# Substitutions in a minibinder against a Segetibacter DUF922 protein

The target was a DUF922 domain-containing protein from Segetibacter, possibly a single domain of it. Its binding site comprised an exposed strand edge and the neighboring helices. The fourth strand of a 66-residue minibinder paired with that edge through backbone hydrogen bonds.

Target sequence: MKTVLIIVILFITTAAHSQESIRWSGNQQLKWEDFLGRVNDTSRYDAECYAEIRYNYKIYSEGDFEFEVFANFDKNTSWSRRHKQSDDLLKHEQLHFDIAELFAQKLKREFDSYTYTASTYNTQIIDLFNQKKLEYQAMQRQYDEETNHSLNKAKQKQWDDFIYLELRKLRLSLQLAQNNKKDTGKAE

Starting binder sequence: MSLELIEEIEKEFVAETERGPVLVRIVRKRFRDEDGDEAMVIVDVEIRPVGSDEVLLREQTGSFDR

Backbone model:
């Protein structure tokens, strides 16, 4: 029953994984070799990180929602000017990807905490997703404005520290939620 | 900000399972924002037994990029 459905679903969903993308991981950082896109000749910037935020949910006949939300780096659209590549610029572009993951985690928490109704849940999910998209895009613009696209080192450090702390807070919150589930289940 | 639906593609097919045939319906929708840029993609998958209205599984994937 679920095993057969999982096999069919895995074929559908695993076909979406491409060697041209990198899922965000706290254990692995971007490298300039991951920026395979054509340089935008009209851009005054020396690099650009293109990341997508993706969600997936499944509803079985039992009615339970399970959300997965994460950031993917798009290798084929992200680009850099080869002779401008530096450690500082790569760190700046990495934080664009980190911001995408921060918002993926924020969206995951909202999806998990929202009260859905059977007749409206699809609209509610899409509305939440779109609202989070707007907030994400606003922060990405603010980040580039304040850092002057890597050139303001003091602002860059402030943003690095801010995003690191926000990601750490989300990670700790998820660990505490998992531990509470285990303790509650055992106490039964 | 409003989203404009610019593409909708639907595919249906029958898949065989150990518990009998199921109908798989996949709908992919693409949206554009007010700036004219591609904003969002939504893919819906629905699986039900052939000849039944019972939904065994509904799956949705949504994405947006910078």
């Amino acid at each position: 029953m679920k095993t057969v459905l999982i096999i069919v679903i895995l074929f559908i969903t695993t076909a979406a994984h491409s060697q041209e993308s990198i899922r965000w991981s706290g254990n692995q950082q971007l490298k300039w070799e991951d920026f395979l896109g054509r340089v935008n000749d009209t851009s005054r910037y020396d690099a650009e990180c293109y990341a997508e935020i993706r969600y997936n949910y499944k509803i079985y006949s039992e009615g339970d929602f399970e959300f997965e939300v994460f950031a993917n780096f798009d290798k084929n659209t992200s680009w850099s000017r080869r002779h401008k590549q530096s450690d500082d610029l790569l760190k700046h572009e990495q934080l664009h990807f980190d911001i995408a993951e921060l918002f993926a985690q924020k969206l995951k928490r909202e999806f998990d905490s929202y009260t859905y109704t059977a007749s409206t849940y699809n609209t509610q999910i899409i509305d939440l997703f779109n609202q989070k998209k707007l907030e994400y895009q606003a922060m990405q613009r603010q980040y580039d404005e304040e850092t002057n696209h890597s050139l303001n080192k003091a602002k860059q450090k402030q943003w690095d520290d801010f995003i690191y702390l926000e990601l750490r807070k989300l990670r700790l919150s998820l660990q505490l939620a998992q531990n509470n589930k285990k303790d509650t289940g055992k106490a039964e | 900000m409003s989203l404009e639906l610019i593409e909708e593609i639907e595919k249906e097919f029958v898949a065989e399972t150990e518990r009998g045939p199921v109908l798989v319906r996949i709908v992919r929708k693409r949206f554009r924002d007010e700036d004219g840029d591609e904003a969002m993609v939504i893919v819906d998958v629905e699986i039900r037994p052939v000849g039944s209205d019972e939904v065994l599984l509904r799956e949705q994937t949504g994405s947006f990029d910078r």

All structures and binding outcomes were computational predictions, not measurements. Each variant was made from, and compared with, the baseline, meaning the best design up to that point. Every substitution was in the binder.

## The paired strand and its neighbors

Changing arginine 58 to phenylalanine raised predicted affinity. Arg58 had hydrogen-bonded to the target's Tyr121 and Asn122. Phe58 instead lay against target Tyr57 and Ile59, keeping the backbone bond to Ile59, while binder Ile42 gained contact with target Ile126. An aromatic ring probably suited this hydrophobic patch better than a charged group did. This variant became the baseline.

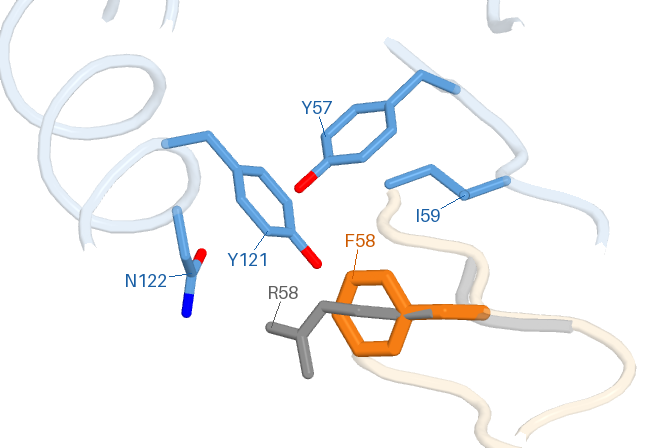
Arginine 58 (gray, old) to phenylalanine (orange, new), with target Tyr57, Ile59, Tyr121 and Asn122 in blue. Only one of the repeated predictions is pictured each time, with dashes for its possible hydrogen bonds; the text goes by what most predictions agree on, which may be fewer bonds.

A variant combining threonine 61 to alanine with arginine 66 to serine scored far below the baseline. Ala61 touched target Asn56 but lacked threonine's hydrogen bond to it and its contact with target Arg54. Binder Glu59 also lost its interactions with target Asn56 and Lys58. Arg66 had only grazed the target in this baseline, and Ser66 rested against target Tyr136. Disruption of the polar network was a plausible cause, although neither substitution was tested alone.

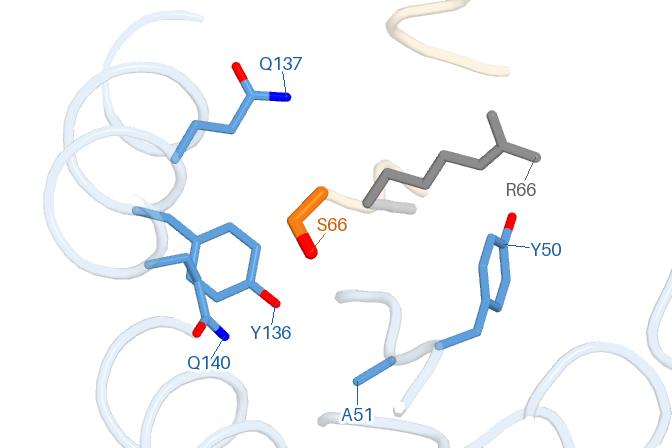
Arginine 66 to serine, with target Tyr50, Ala51, Tyr136 and Gln137.

Isoleucine 47 to serine, together with glutamate 59 to glutamine, was predicted to destabilize the complex. The small, polar Ser47 gave up a hydrophobic contact with target Leu5. Neutral Gln59 stayed beside target Asn56 and Lys58, but without the hydrogen bond to the former or the salt bridge to the latter. Either loss may have outweighed the gains elsewhere, which included a salt bridge from binder Asp33 to target Lys133.

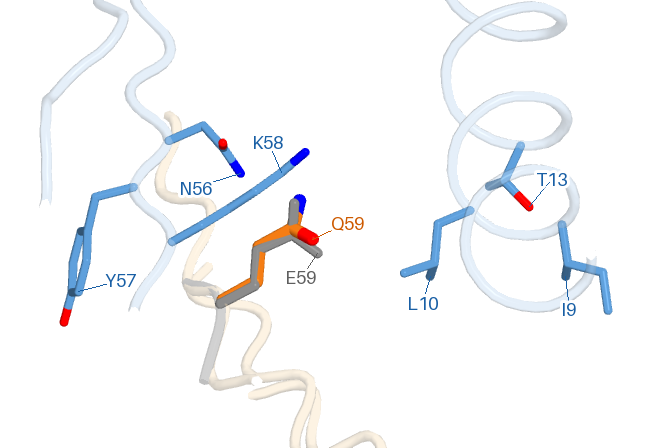
Glutamate 59 to glutamine, near target Asn56, Tyr57 and Lys58.

Phenylalanine 64 to asparagine left predicted affinity about the same. The ring had sat among target Ile53, Phe129, Lys133 and Tyr136. Asn64 touched target Glu52 and Lys133, kept the strand pairing and added a side-chain hydrogen bond to the Ile53 backbone, which may have offset the lost packing. The baseline retained Phe64.

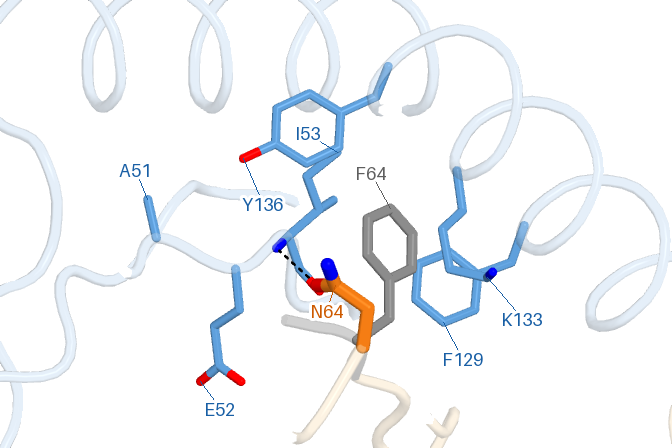
Phenylalanine 64 to asparagine, with target Glu52, Ile53, Phe129, Lys133 and Tyr136.

The threonine 61 to leucine variant was a far poorer predicted binder. Like alanine, leucine touched target Asn56 without hydrogen-bonding to it and lost contact with target Arg54. The salt bridge between binder Glu59 and target Lys58 again disappeared. Similar losses with a smaller and a larger nonpolar residue suggested that the threonine hydroxyl helped organize this polar cluster.

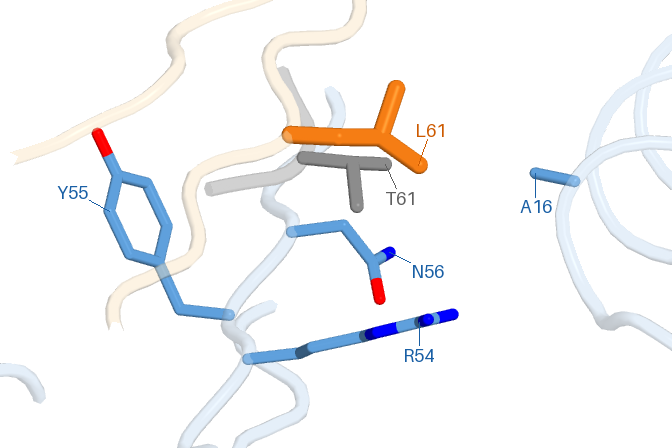
Threonine 61 to leucine, beside target Arg54, Tyr55 and Asn56.

## The strand's C-terminal end and nearby loop

With aspartate 35 to asparagine and aspartate 65 to leucine, the design was predicted to bind more tightly. Loop residue 35 made no lasting target contact in either form. Asp65 had touched only target Glu52, a like charge, whereas Leu65 also reached target Tyr50, Ala51 and Asp74. Broader packing and less repulsion could explain the gain, but the two substitutions were not separated. Both entered the baseline.

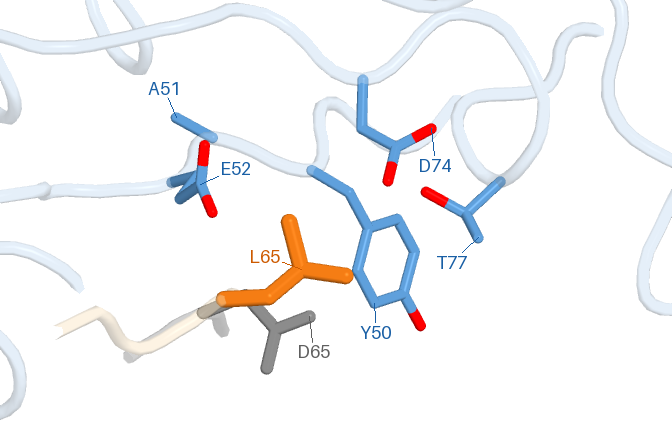
Aspartate 65 to leucine, with target Tyr50, Ala51, Glu52 and Asp74.

Methionine 40 to leucine scored level with the new baseline and was not kept. Both side chains reached from a binder loop to Phe129, Asn130 and Lys133 on a target helix, so one hydrophobic residue apparently stood in for the other.

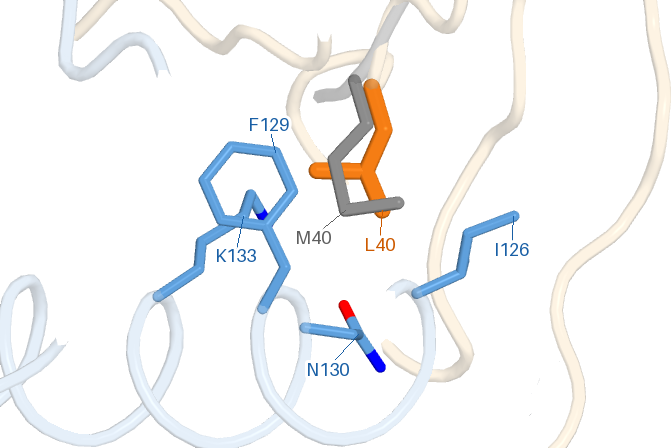
Methionine 40 to leucine, with target Phe129, Asn130 and Lys133.

Phenylalanine 64 to asparagine, now made alongside Asn35 and Leu65, lowered predicted affinity sharply. Asn64 again hydrogen-bonded to the backbone of target Ile53 and lost the ring's packing against Ile53 and Tyr136. Farther away, binder Phe58 lost its side-chain contact with target Ile59, and binder Thr17 and Arg19 parted from target Met1. A previously neutral substitution had thus become costly in a new background, a difference the local contacts did not explain.

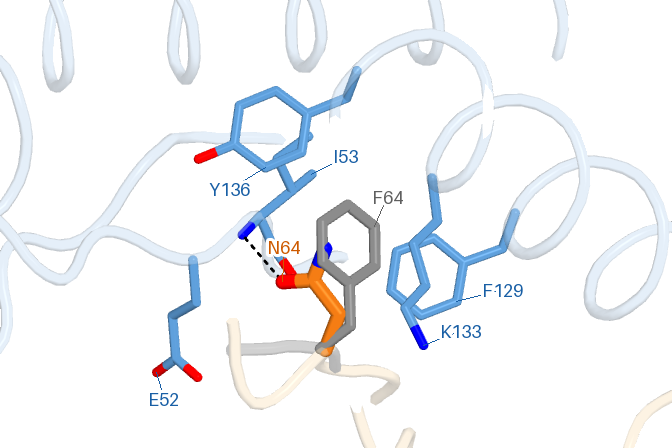
Phenylalanine 64 to asparagine, among target Ile53, Phe129, Lys133 and Tyr136.

The phenylalanine 64 to valine variant was predicted to bind more weakly. Val64 kept the backbone bond and touched target Phe129 and Lys133, but its side chain no longer met Ile53 or Tyr136. Neighboring Leu65 also lost contact with target Tyr50, Ala51 and Asp74. Although hydrophobic, valine was probably too short to fill the space between the target's strand and helix.

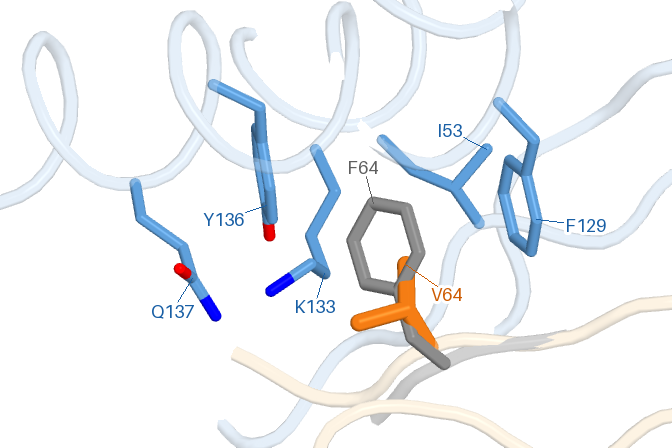
Phenylalanine 64 to valine, with target Ile53, Phe129, Lys133 and Tyr136.

## Side chains facing the target's strand and helices

Phenylalanine 58 to tryptophan was predicted to destabilize the complex greatly. Trp58 preserved the contacts with target Tyr57 and Ile59 and even added a hydrogen bond to Tyr57. However, binder Ile42 lost contact with target Phe129, as did binder Thr17 and Arg19 with target Met1. The bulkier ring may have shifted how the binder was seated, though the contacts gave no firm explanation.

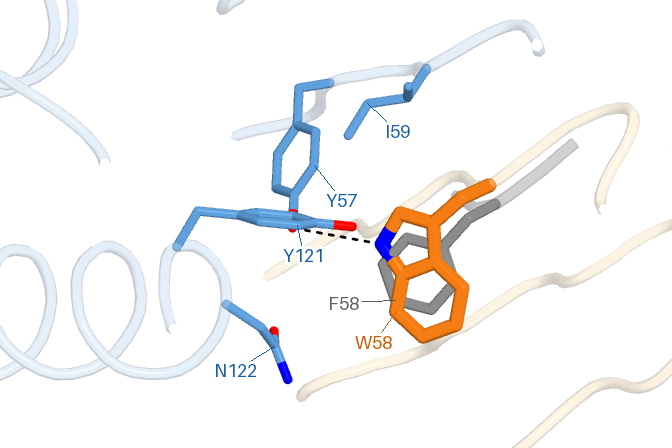
Phenylalanine 58 to tryptophan, with target Tyr57, Ile59, Tyr121 and Asn122.

Pairing valine 22 to phenylalanine with methionine 40 to isoleucine made no clear difference to predicted affinity. Val22, in the second strand, had only brushed target Leu5, and Phe22 found no stable partner. Ile40 retained methionine's contacts with target Phe129, Asn130 and Lys133, again suggesting tolerance for similar hydrophobic residues. Neither substitution was carried forward.

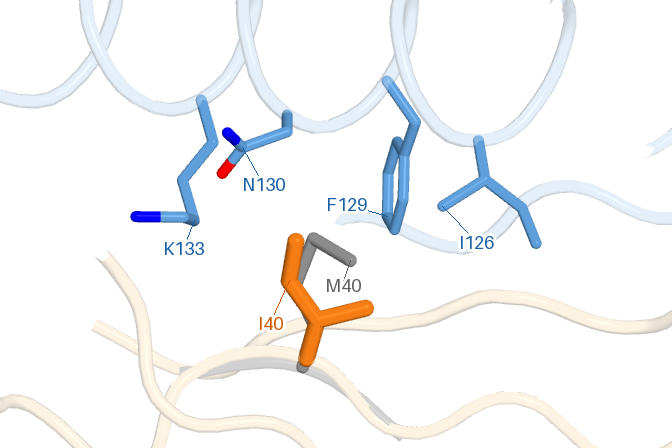
Methionine 40 to isoleucine, near target Ile126, Phe129, Asn130 and Lys133.

A variant with phenylalanine 64 to methionine and leucine 65 to phenylalanine scored about the same as the baseline, which stayed in place. The long, flexible Met64 reached the same target residues as Phe64, including those valine had missed. Phe65 touched only target Glu52, but binder Arg66 gained hydrogen bonds to target His96 and the Cys49 backbone. Gains and losses across the interface may have balanced.

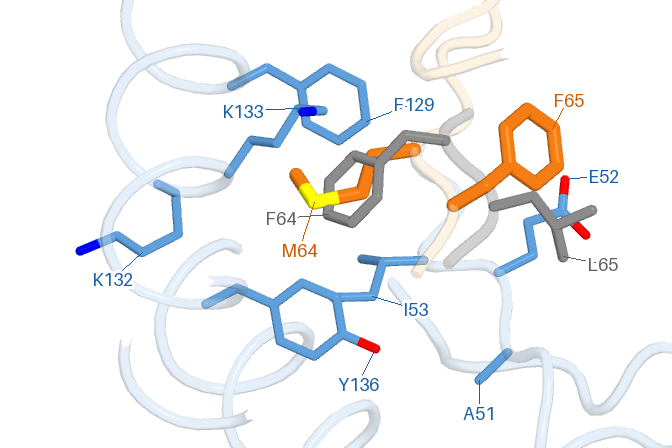
Phenylalanine 64 to methionine and leucine 65 to phenylalanine, with target Glu52, Ile53, Phe129 and Tyr136.

## Peripheral loops and the strand's polar face

Predicted affinity held steady when glutamate 18 was changed to threonine, and the substitution was not adopted. Glu18 had made only glancing contact with target Met1, and Thr18 made none that persisted. Binder Thr17 and Arg19 also lost Met1, and binder Ile47 lost target Leu5, implying that these outlying contacts mattered little.

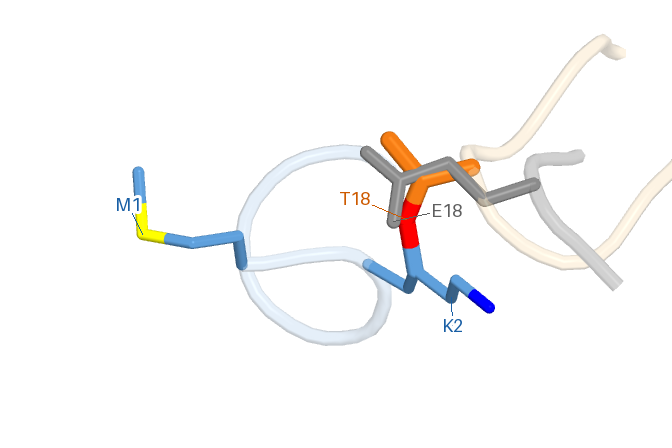
Glutamate 18 to threonine, with target Met1 and Lys2.

Leucine 3 to lysine gave a comparable predicted binder and was not retained. Lys3 kept the contact with target Asn130 and added a salt bridge to target Asp127, while outlying contacts with target Met1 and Leu5 lapsed. Surface ion pairs compete with water, which may be why this one brought no net benefit.

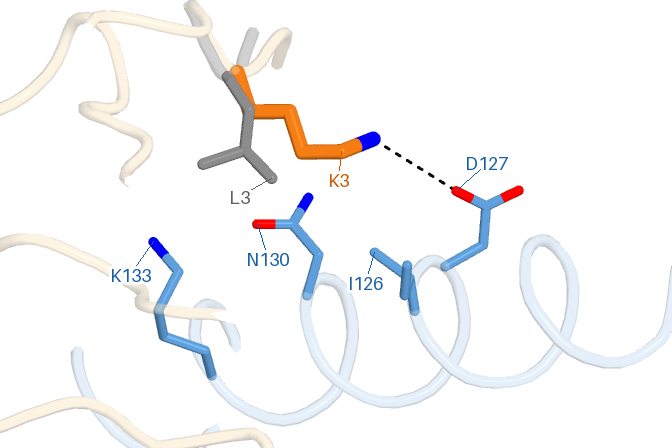
Leucine 3 to lysine, beside target Asp127 and Asn130.

Serine 63 to lysine scored far below the baseline. Ser63 had fitted against target Glu52 and Arg54. Lys63 formed a salt bridge with Glu52 but also placed a positive charge beside Arg54, and binder Leu65 lost its packing against target Tyr50, Ala51 and Asp74. Crowding or repulsion probably cost more than the new ion pair returned.

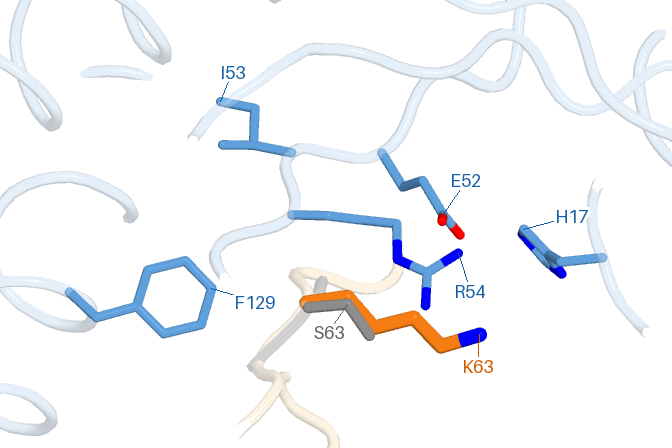
Serine 63 to lysine, with target Glu52, Ile53 and Arg54.

Alanine 39 to glycine was predicted to stabilize the complex and joined the baseline. Neither residue had a steady contact with the target. Elsewhere, binder Asp37 gained a hydrogen bond to target Gln137, binder Val45 met target Ile12, and binder Thr17 moved from target Met1 to Val4. The effect appeared indirect, perhaps because glycine's backbone freedom let the loop settle differently.

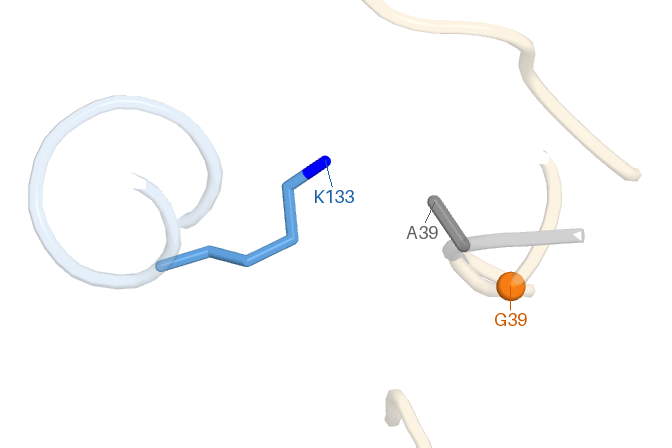
Alanine 39 to glycine, near target Lys133.

## The whole interface

The best design carried aspartate 35 to asparagine, alanine 39 to glycine, arginine 58 to phenylalanine and aspartate 65 to leucine. It scored far above the starting design, and its interface was predicted with confidence.

Final binder sequence: MSLELIEEIEKEFVAETERGPVLVRIVRKRFRDENGDEGMVIVDVEIRPVGSDEVLLFEQTGSFLR

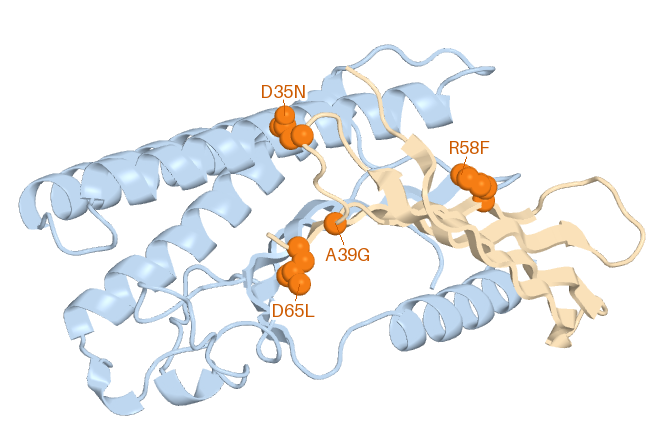
The final complex, with the target in pale blue, the binder in pale orange and side chains that differ from the start as orange spheres.

The predictions favored a binder whose residues 56 to 66 ran along the target's strand edge, held by backbone hydrogen bonds. Position 58 did best with phenylalanine against target Tyr57 and Ile59, rather than arginine or the larger tryptophan. Position 64 favored a large hydrophobic residue spanning target Ile53 and Tyr136. Phenylalanine served, as did methionine in a double substitution, whereas valine and asparagine were penalized once Asn35 and Leu65 were present.

On the strand's other face, the predictions favored Glu59 and Thr61 for their polar bonds to target Lys58 and Asn56, and a small serine at 63. Leucine at 65, introduced with Asn35, was preferred to aspartate beside the target's acidic residues. Among the loops, position 39 favored glycine, and position 40 accepted methionine, leucine or isoleucine. The changes to avoid were removing the hydroxyl at 61 and adding bulk at 58 or a long cationic side chain at 63, even where a new hydrogen bond or salt bridge formed.